A flat protein surface poses a chemical problem: without a deep pocket to fill, a binder must make contacts that repay the cost of displacing water. The site on this target, a copper chaperone from a Betaproteobacteria bacterium (possibly one domain of it), lies largely on β-strands, where nonpolar side chains sit among charged ones and backbone groups offer hydrogen bonds.

Target sequence: MQMTEFHIDGMTCGGCEQSVKKIILSIDGVDHVSVARSEGGARVIWRPTLPADQRAAAARQICDSVSAAGFDCAVR

Starting minibinder, 93 residues: SFLFLLGKMSMKEFIEAVKEEAKKNGVEAEGSYPPELSPETKATIFEMEREDIRKMLNGEAEPEKEITFEDKNGNPVISFHLRLTEEQRKKLQ

Backbone model:
Amino acid sequence: MQMTEFHIDGMTCGGCEQSVKKIILSIDGVDHVSVARSEGGARVIWRPTLPADQRAAAARQICDSVSAAGFDCAVR
Amino acid sequence: SFLFLLGKMSMKEFIEAVKEEAKKNGVEAEGSYPPELSPETKATIFEMEREDIRKMLNGEAEPEKEITFEDKNGNPVISFHLRLTEEQRKKLQ
């Protein structure tokens, strides 16, 4: 499937959700995103044509960028 | 194929399939009708819903949740609300 789930700690307000969402959407290969503070995470739907190795690389980019913004991030 | 069938569905038919999958498992679902989605994206969302329903029925997730996906521009493109029925909630107590 073309979806990756992320565990993201530290989203304490709606502004934090928006910040994480903007970071995720800035990464090439992301088609759709759902960020849910209540679930402590995010779900990313990739472009259908994005190969598995590129999805894995983009997922690492997302975690690196989200972590740099001050949140704990891991692929779930 | 399932992917071929998803590609032939209108978005209205797709939302009804999402709601019917929830209903047969004792979960209520509401959804909005977004712009057209690719068959791969429809398949991904449908499988996500099945997993969410499984977690809700097993007490591994909240008994009521709203899920919204946004596109690259930040526009909501699909939104649906899942809620366990009262009968299903009682089974978790």

All structures and binding effects described here are computed, and none is measured in a laboratory. Each mutant is made from and compared with the incumbent, the best design so far.

## Mutant 1

What does S38Y/A43G do, in a binder loop and helix 3?

Prediction: The mutant is far less likely to bind, by the model. S38 only grazes target P48, and A43 has no steady target contact. The mutant cannot be placed reliably, so contacts offer no explanation. Glycine may destabilize the helix, or tyrosine may crowd the loop.

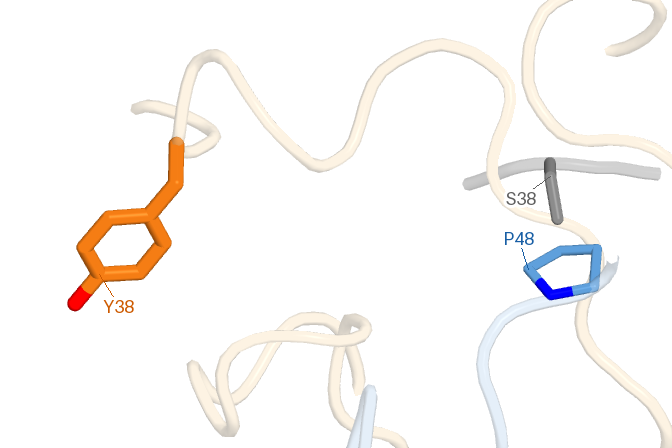
S38Y overlaid on the incumbent's pose near target P48, with the old side chain gray, the new one orange and target residues blue. The close-ups each come from a single predicted structure, whose polar contacts are dashed; the description keeps to bonds found in a majority of the models.

## Mutant 2

How does the binder fare with E40Y/K72H, in helix 3 and a loop?

Prediction: The pair is predicted to weaken binding. Y40 rests against target P48 as E40 does. K72 brushes target L25, V30 and D31, whereas H72 forms a backbone hydrogen bond with D31, and binder T41 gains contact with target H32. These added contacts do not explain the decline.

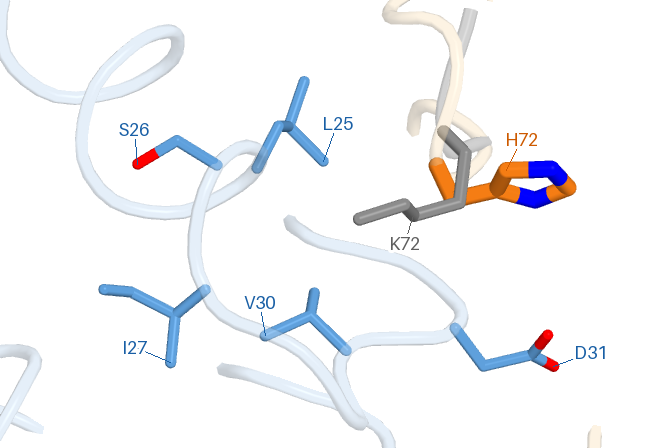
K72H beside target L25, V30 and D31.

## Mutant 3

What follows from A43S/F69M, in helix 3 and strand 2?

Prediction: Predicted binding is greatly reduced. A43 has no steady partner, but the F69 ring lies against target H32, V33, S34, R43 and I45. The mutant has no dependable pose. Flexible methionine may cover this patch less well than a flat ring, though serine could also weaken the helix.

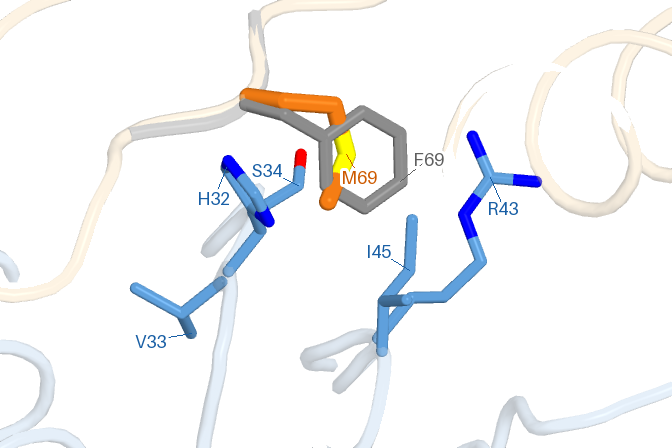
F69M with target H32, V33, S34, R43 and I45.

## Mutant 4

What is the effect of P34E/L57V, in a loop and helix 3?

Prediction: The predicted effect is positive, and this mutant becomes the incumbent. Neither position holds a steady target contact before or after, so direct contacts do not explain the gain. A change in the binder's own shape is possible, and neither replacement can be credited alone.

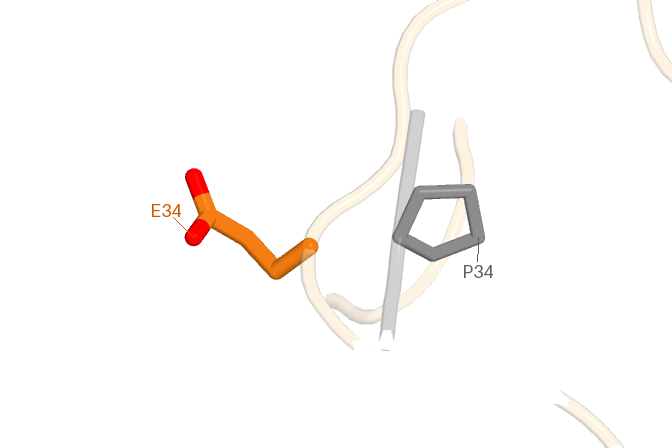
P34E, with no target residue near enough to draw.

## Mutant 5

How does L37F/E47I, in a loop and helix 3, compare with the incumbent?

Prediction: It is predicted to weaken binding sharply. In the incumbent, L37 skims target H32 and E47 has no lasting contact; the mutant finds no reliable placement. Phenylalanine may fit the loop poorly, or β-branched isoleucine may suit the helix less than glutamate.

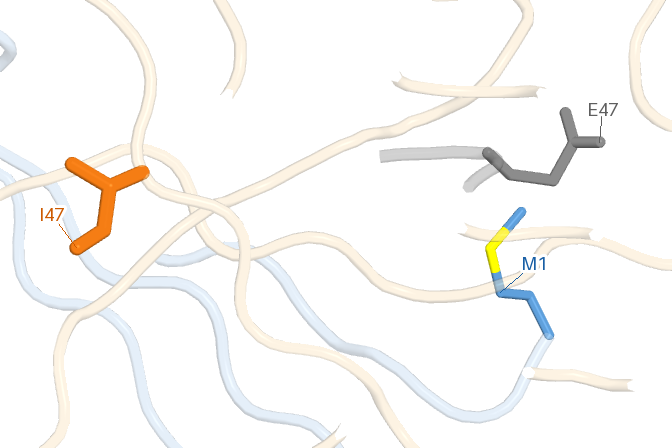
E47I overlaid on the incumbent's pose near target M1.

## Mutant 6

What happens with the loop replacements A61S/K72L?

Prediction: Predicted binding is reduced. Binder position 61 stays at the fringe of target E39. In this incumbent, K72 hydrogen-bonds to the backbone of target L25, while L72 instead leans on target D31. Leucine's side chain cannot donate a hydrogen bond, a plausible cost, although A61S may contribute.

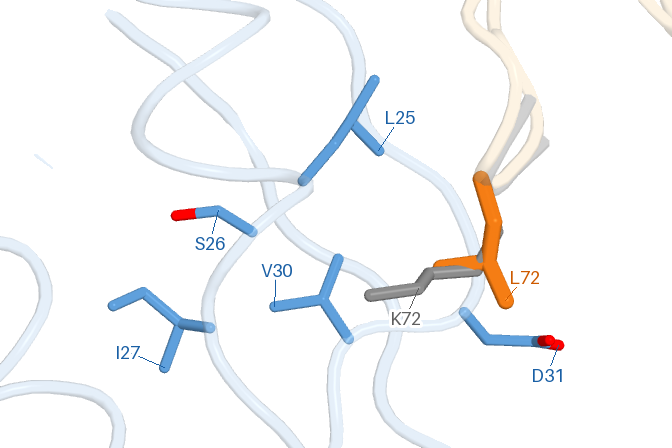
K72L with target L25, V30 and D31.

## Mutant 7

What comes of F69N/G74Y, in strand 2 and the following loop?

Prediction: The predicted effect is strongly negative. F69 covers target S34 and I45, and G74 lies just within reach of target L25. No trustworthy complex emerges for the mutant. Small, polar asparagine probably cannot replace the ring's nonpolar surface, and tyrosine may strain a turn suited to glycine.

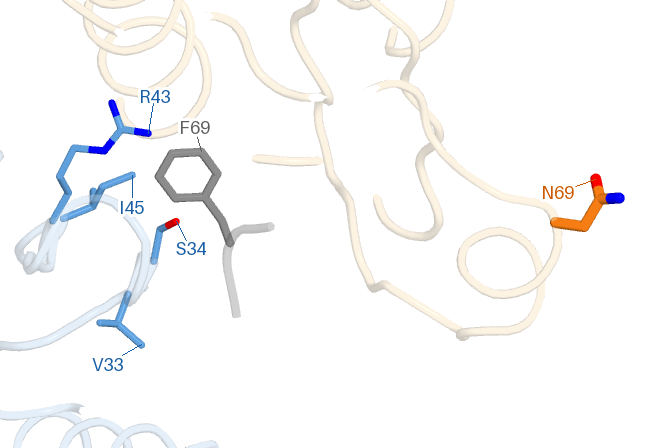
F69N overlaid on the incumbent's pose, with target V33, S34, R43 and I45.

## Mutant 8

How does the binder respond to I45W/T68H, in helix 3 and strand 2?

Prediction: By the model, it is less likely to bind. Binder I45 sits against the target's own I45, which tryptophan only grazes. H68 retains the backbone hydrogen bond that T68 makes to target S34.

Elsewhere, binder F69 gains contact with target H32 and V33, but binder T44 leaves target M3, binder E49 loses its salt bridge to target R43, and binder K65 nears that like-charged arginine. The bulky tryptophan may disturb how helix 3 sits, though its effect is not isolated.

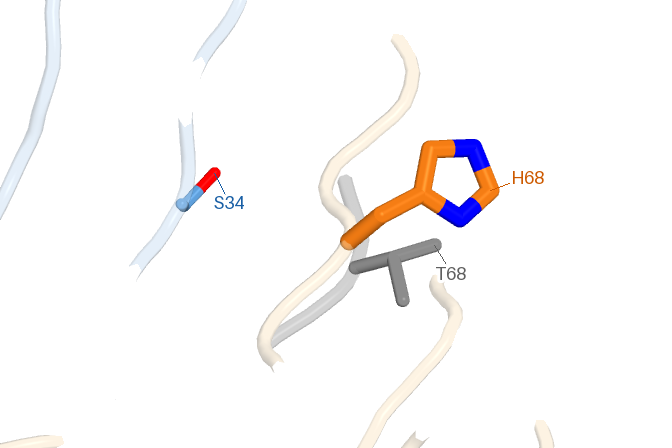
T68H next to target S34.

## Mutant 9

What does the single replacement D71L do, just after strand 2?

Prediction: Predicted binding is greatly reduced. D71 has only glancing contact with target L25, D31 and H32, which does not explain why the mutant lacks a reliable pose. Aspartate often stabilizes turns by hydrogen-bonding to nearby backbone, so leucine may remove a support within the binder.

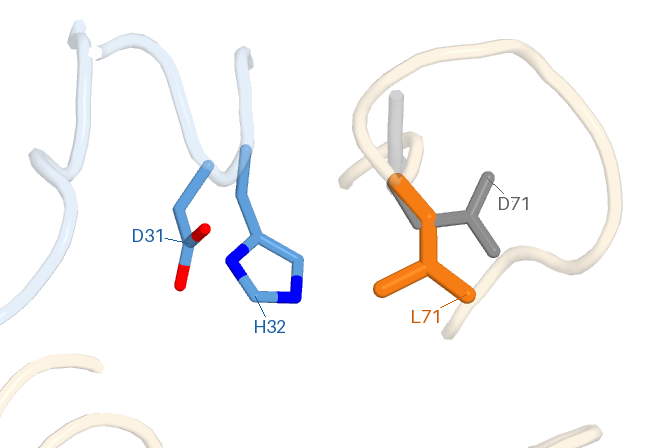
D71L near target D31 and H32.

## Mutant 10

Where does L6V/E70V, in helix 1 and strand 2, leave the design?

Prediction: The pair is predicted to strengthen binding and is carried forward. Binder position 6 has no steady target contact in either form. V70 gives up the salt bridge from E70 to target K21, but still touches that lysine, keeps the backbone hydrogen bond with target V33 and now also nestles against V33. Valine favors strands and offers compact nonpolar surface, which may outweigh an exposed charge pair. L6V could also contribute.

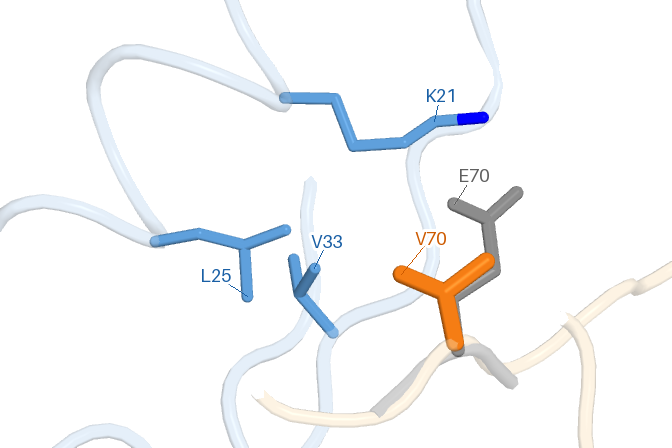
E70V with target K21, L25 and V33.

## Mutant 11

What happens when P35G exchanges a loop proline for glycine?

Prediction: Predicted binding is improved, making this the incumbent. Neither residue contacts the target steadily, but binder L37 now settles against target H32, and binder T41 against target I45. Glycine permits backbone angles that proline forbids, so the loop may relax and seat its neighbors more closely.

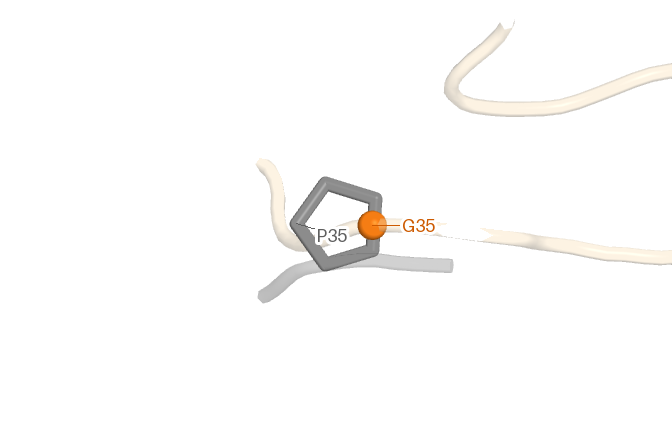
P35G, with no target residue close enough to show.

## Mutant 12

What is the effect of K65L in strand 2?

Prediction: Predicted binding is essentially unchanged, and the incumbent stays. Leucine loses the salt bridge from K65 to target E39 and finds no steady partner, while binder T41 gains contact with target H32. The bridge appears to add little, perhaps because water competes for both charges.

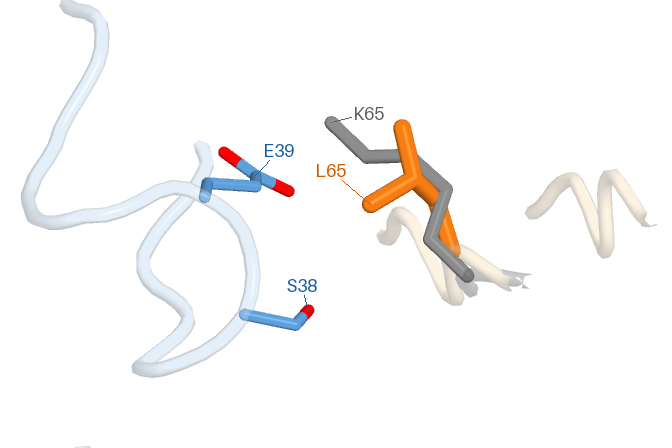
K65L beside target S38 and E39.

## Mutant 13

How do the loop replacements L37E/K72H fare together?

Prediction: The model makes this mutant much less likely to bind. E37 loses leucine's contact with target H32, and H72 merely brushes target D31, with which K72 shares a backbone hydrogen bond in this incumbent. The binder shifts, separating its T41 from target I45 and its V70 from target K21. A charge at position 37 may unseat the loop, but K72H also appears in the unfavorable mutant 2 and may share responsibility.

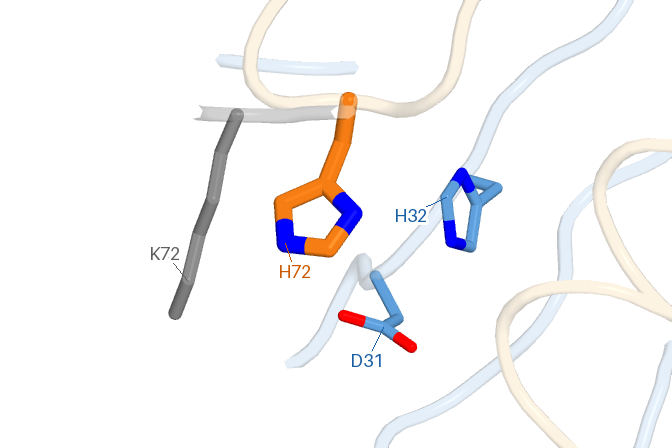
K72H near target D31 and H32, with the old binder overlaid on the new pose.

## Mutant 14

What does M48F do on the target-facing side of helix 3?

Prediction: The predicted effect is negative. M48 reaches across target M3, R43 and I45; F48 keeps M3 but trades the others for target E5. Binder T44 also loses target I45, while target R43 gains contact with binder F69 and comes near the like charge of binder K65. Flexible methionine probably follows this surface better than a rigid ring.

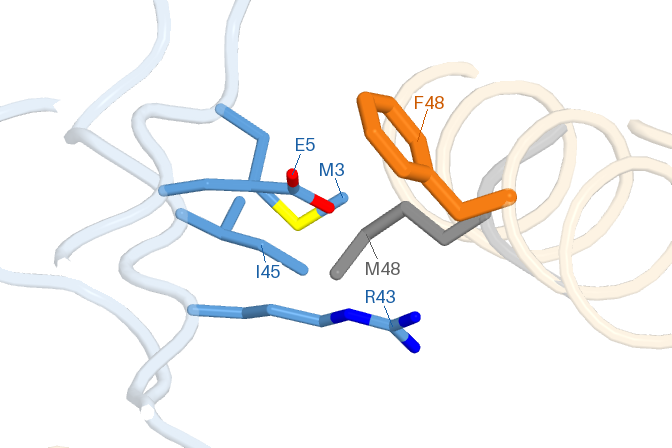
M48F among target M3, E5, R43 and I45.

## Mutant 15

What follows from I15A/V70Y, in helix 2 and strand 2?

Prediction: The mutant is about as likely to bind, by the model, and is not kept. Binder position 15 has no steady target contact either way. Y70 preserves the contact with target K21 and the backbone hydrogen bond with target V33, but loses valine's packing against V33. The position seems to tolerate a larger side chain while the backbone pairing holds.

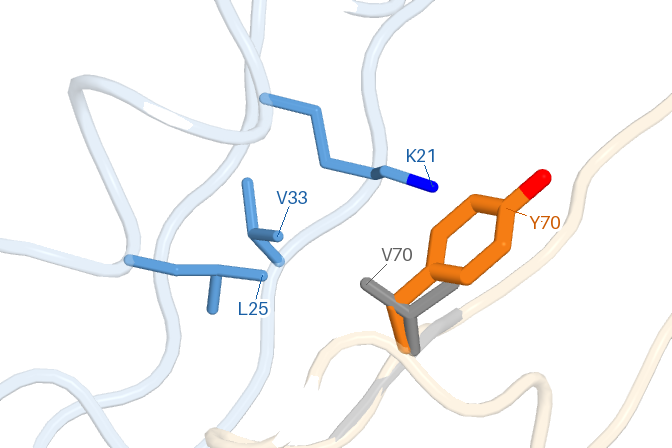
V70Y with target K21, L25 and V33.

## Mutant 16

How does E62P/K65L, in a loop and strand 2, compare?

Prediction: The predicted effect is roughly neutral, so the incumbent remains. P62 rests on target E39, which E62 scarcely reaches, while L65 gives up the salt bridge to that same residue. As in mutant 12, this charge pair seems dispensable.

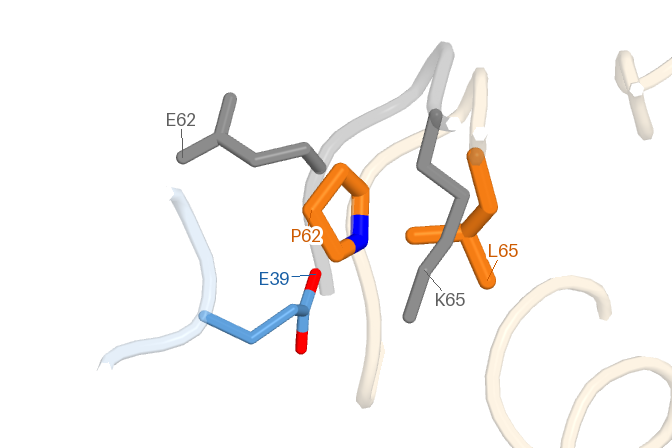
E62P and K65L around target E39.

## Mutant 17

What happens with K65P/F69D, both in strand 2?

Prediction: These replacements are predicted to weaken binding severely. In the incumbent, K65 pairs with target E39 and F69 lies over target S34 and I45; the mutant has no credible placement. Aspartate would be costly to bury against isoleucine, and proline can disrupt a strand. Either seems a likelier cause than the missing salt bridge.

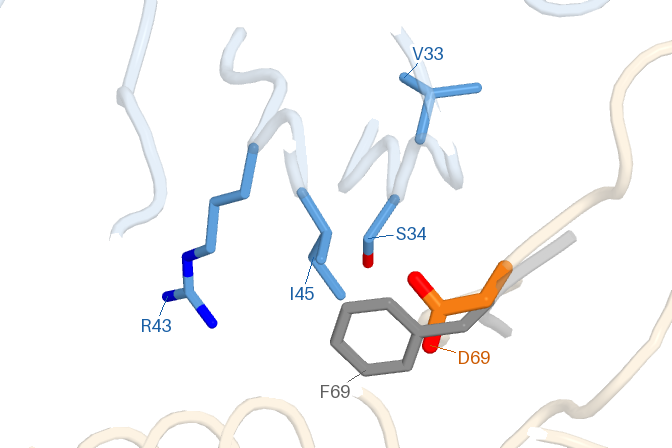
F69D facing target V33, S34, R43 and I45.

## Mutant 18

What comes of L37Y/K65A, in a loop and strand 2?

Prediction: Predicted binding is much reduced. Y37 only skims target H32, where leucine fits closely, A65 loses the bridge to target E39, and binder T41 parts from target I45. Since K65L loses the same bridge without evident cost, suspicion falls on the larger tyrosine, although alanine could also weaken the strand.

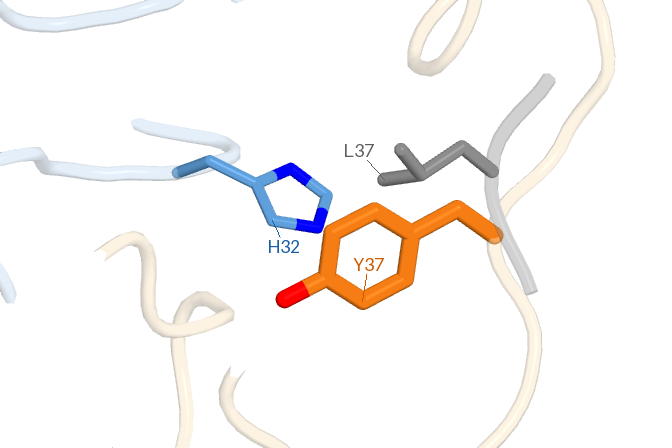
L37Y beside target H32.

## What the target asks of a binder

The best design is mutant 11, which carries L6V/P34E/P35G/L57V/E70V relative to the start. By the model, it is far more likely to bind than the starting design, and its interface is predicted with confidence.

Final sequence: SFLFLVGKMSMKEFIEAVKEEAKKNGVEAEGSYEGELSPETKATIFEMEREDIRKMVNGEAEPEKEITFVDKNGNPVISFHLRLTEEQRKKLQ

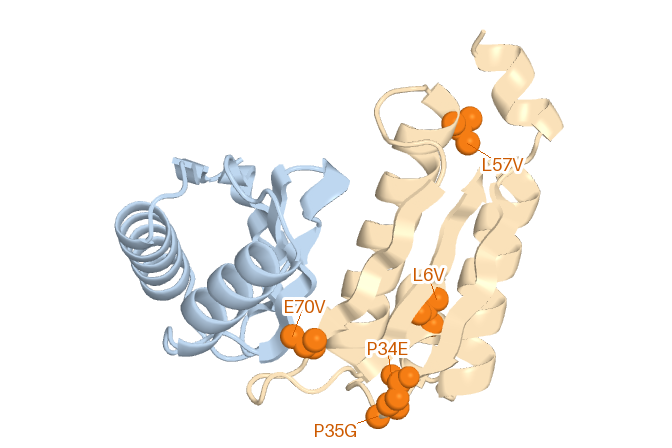
The final complex, with the target pale blue, the binder pale orange and side chains that differ from the start as orange spheres.

The predictions favor a binder that joins backbone pairing to a fitted nonpolar surface. Binder T68, V70 and K72 make backbone hydrogen bonds with target S34, V33 and D31, respectively. Binder T41, T44, I45, M48 and F69 gather around target I45, while binder L37 and V77 meet target H32. The acidic binder residues E49 and D52 pair with target R43, though neither is tested by replacement.

On the binder, the favored side chains are flexible methionine at 48, aspartate at 71 and glycine rather than proline at 35, each supported by a single replacement. Paired replacements suggest, less firmly, phenylalanine at 69, medium-sized aliphatic residues at 37 and 45, lysine at 72 and an uncharged residue such as valine at 70. Position 65 accepts lysine or leucine.

The predictions argue against rings at binder positions 37, 45 and 48, a negative charge at 37 or 69, and loss of the F69 ring. They also favor care with loops that hardly reach the target, where one replacement can improve or greatly reduce predicted binding.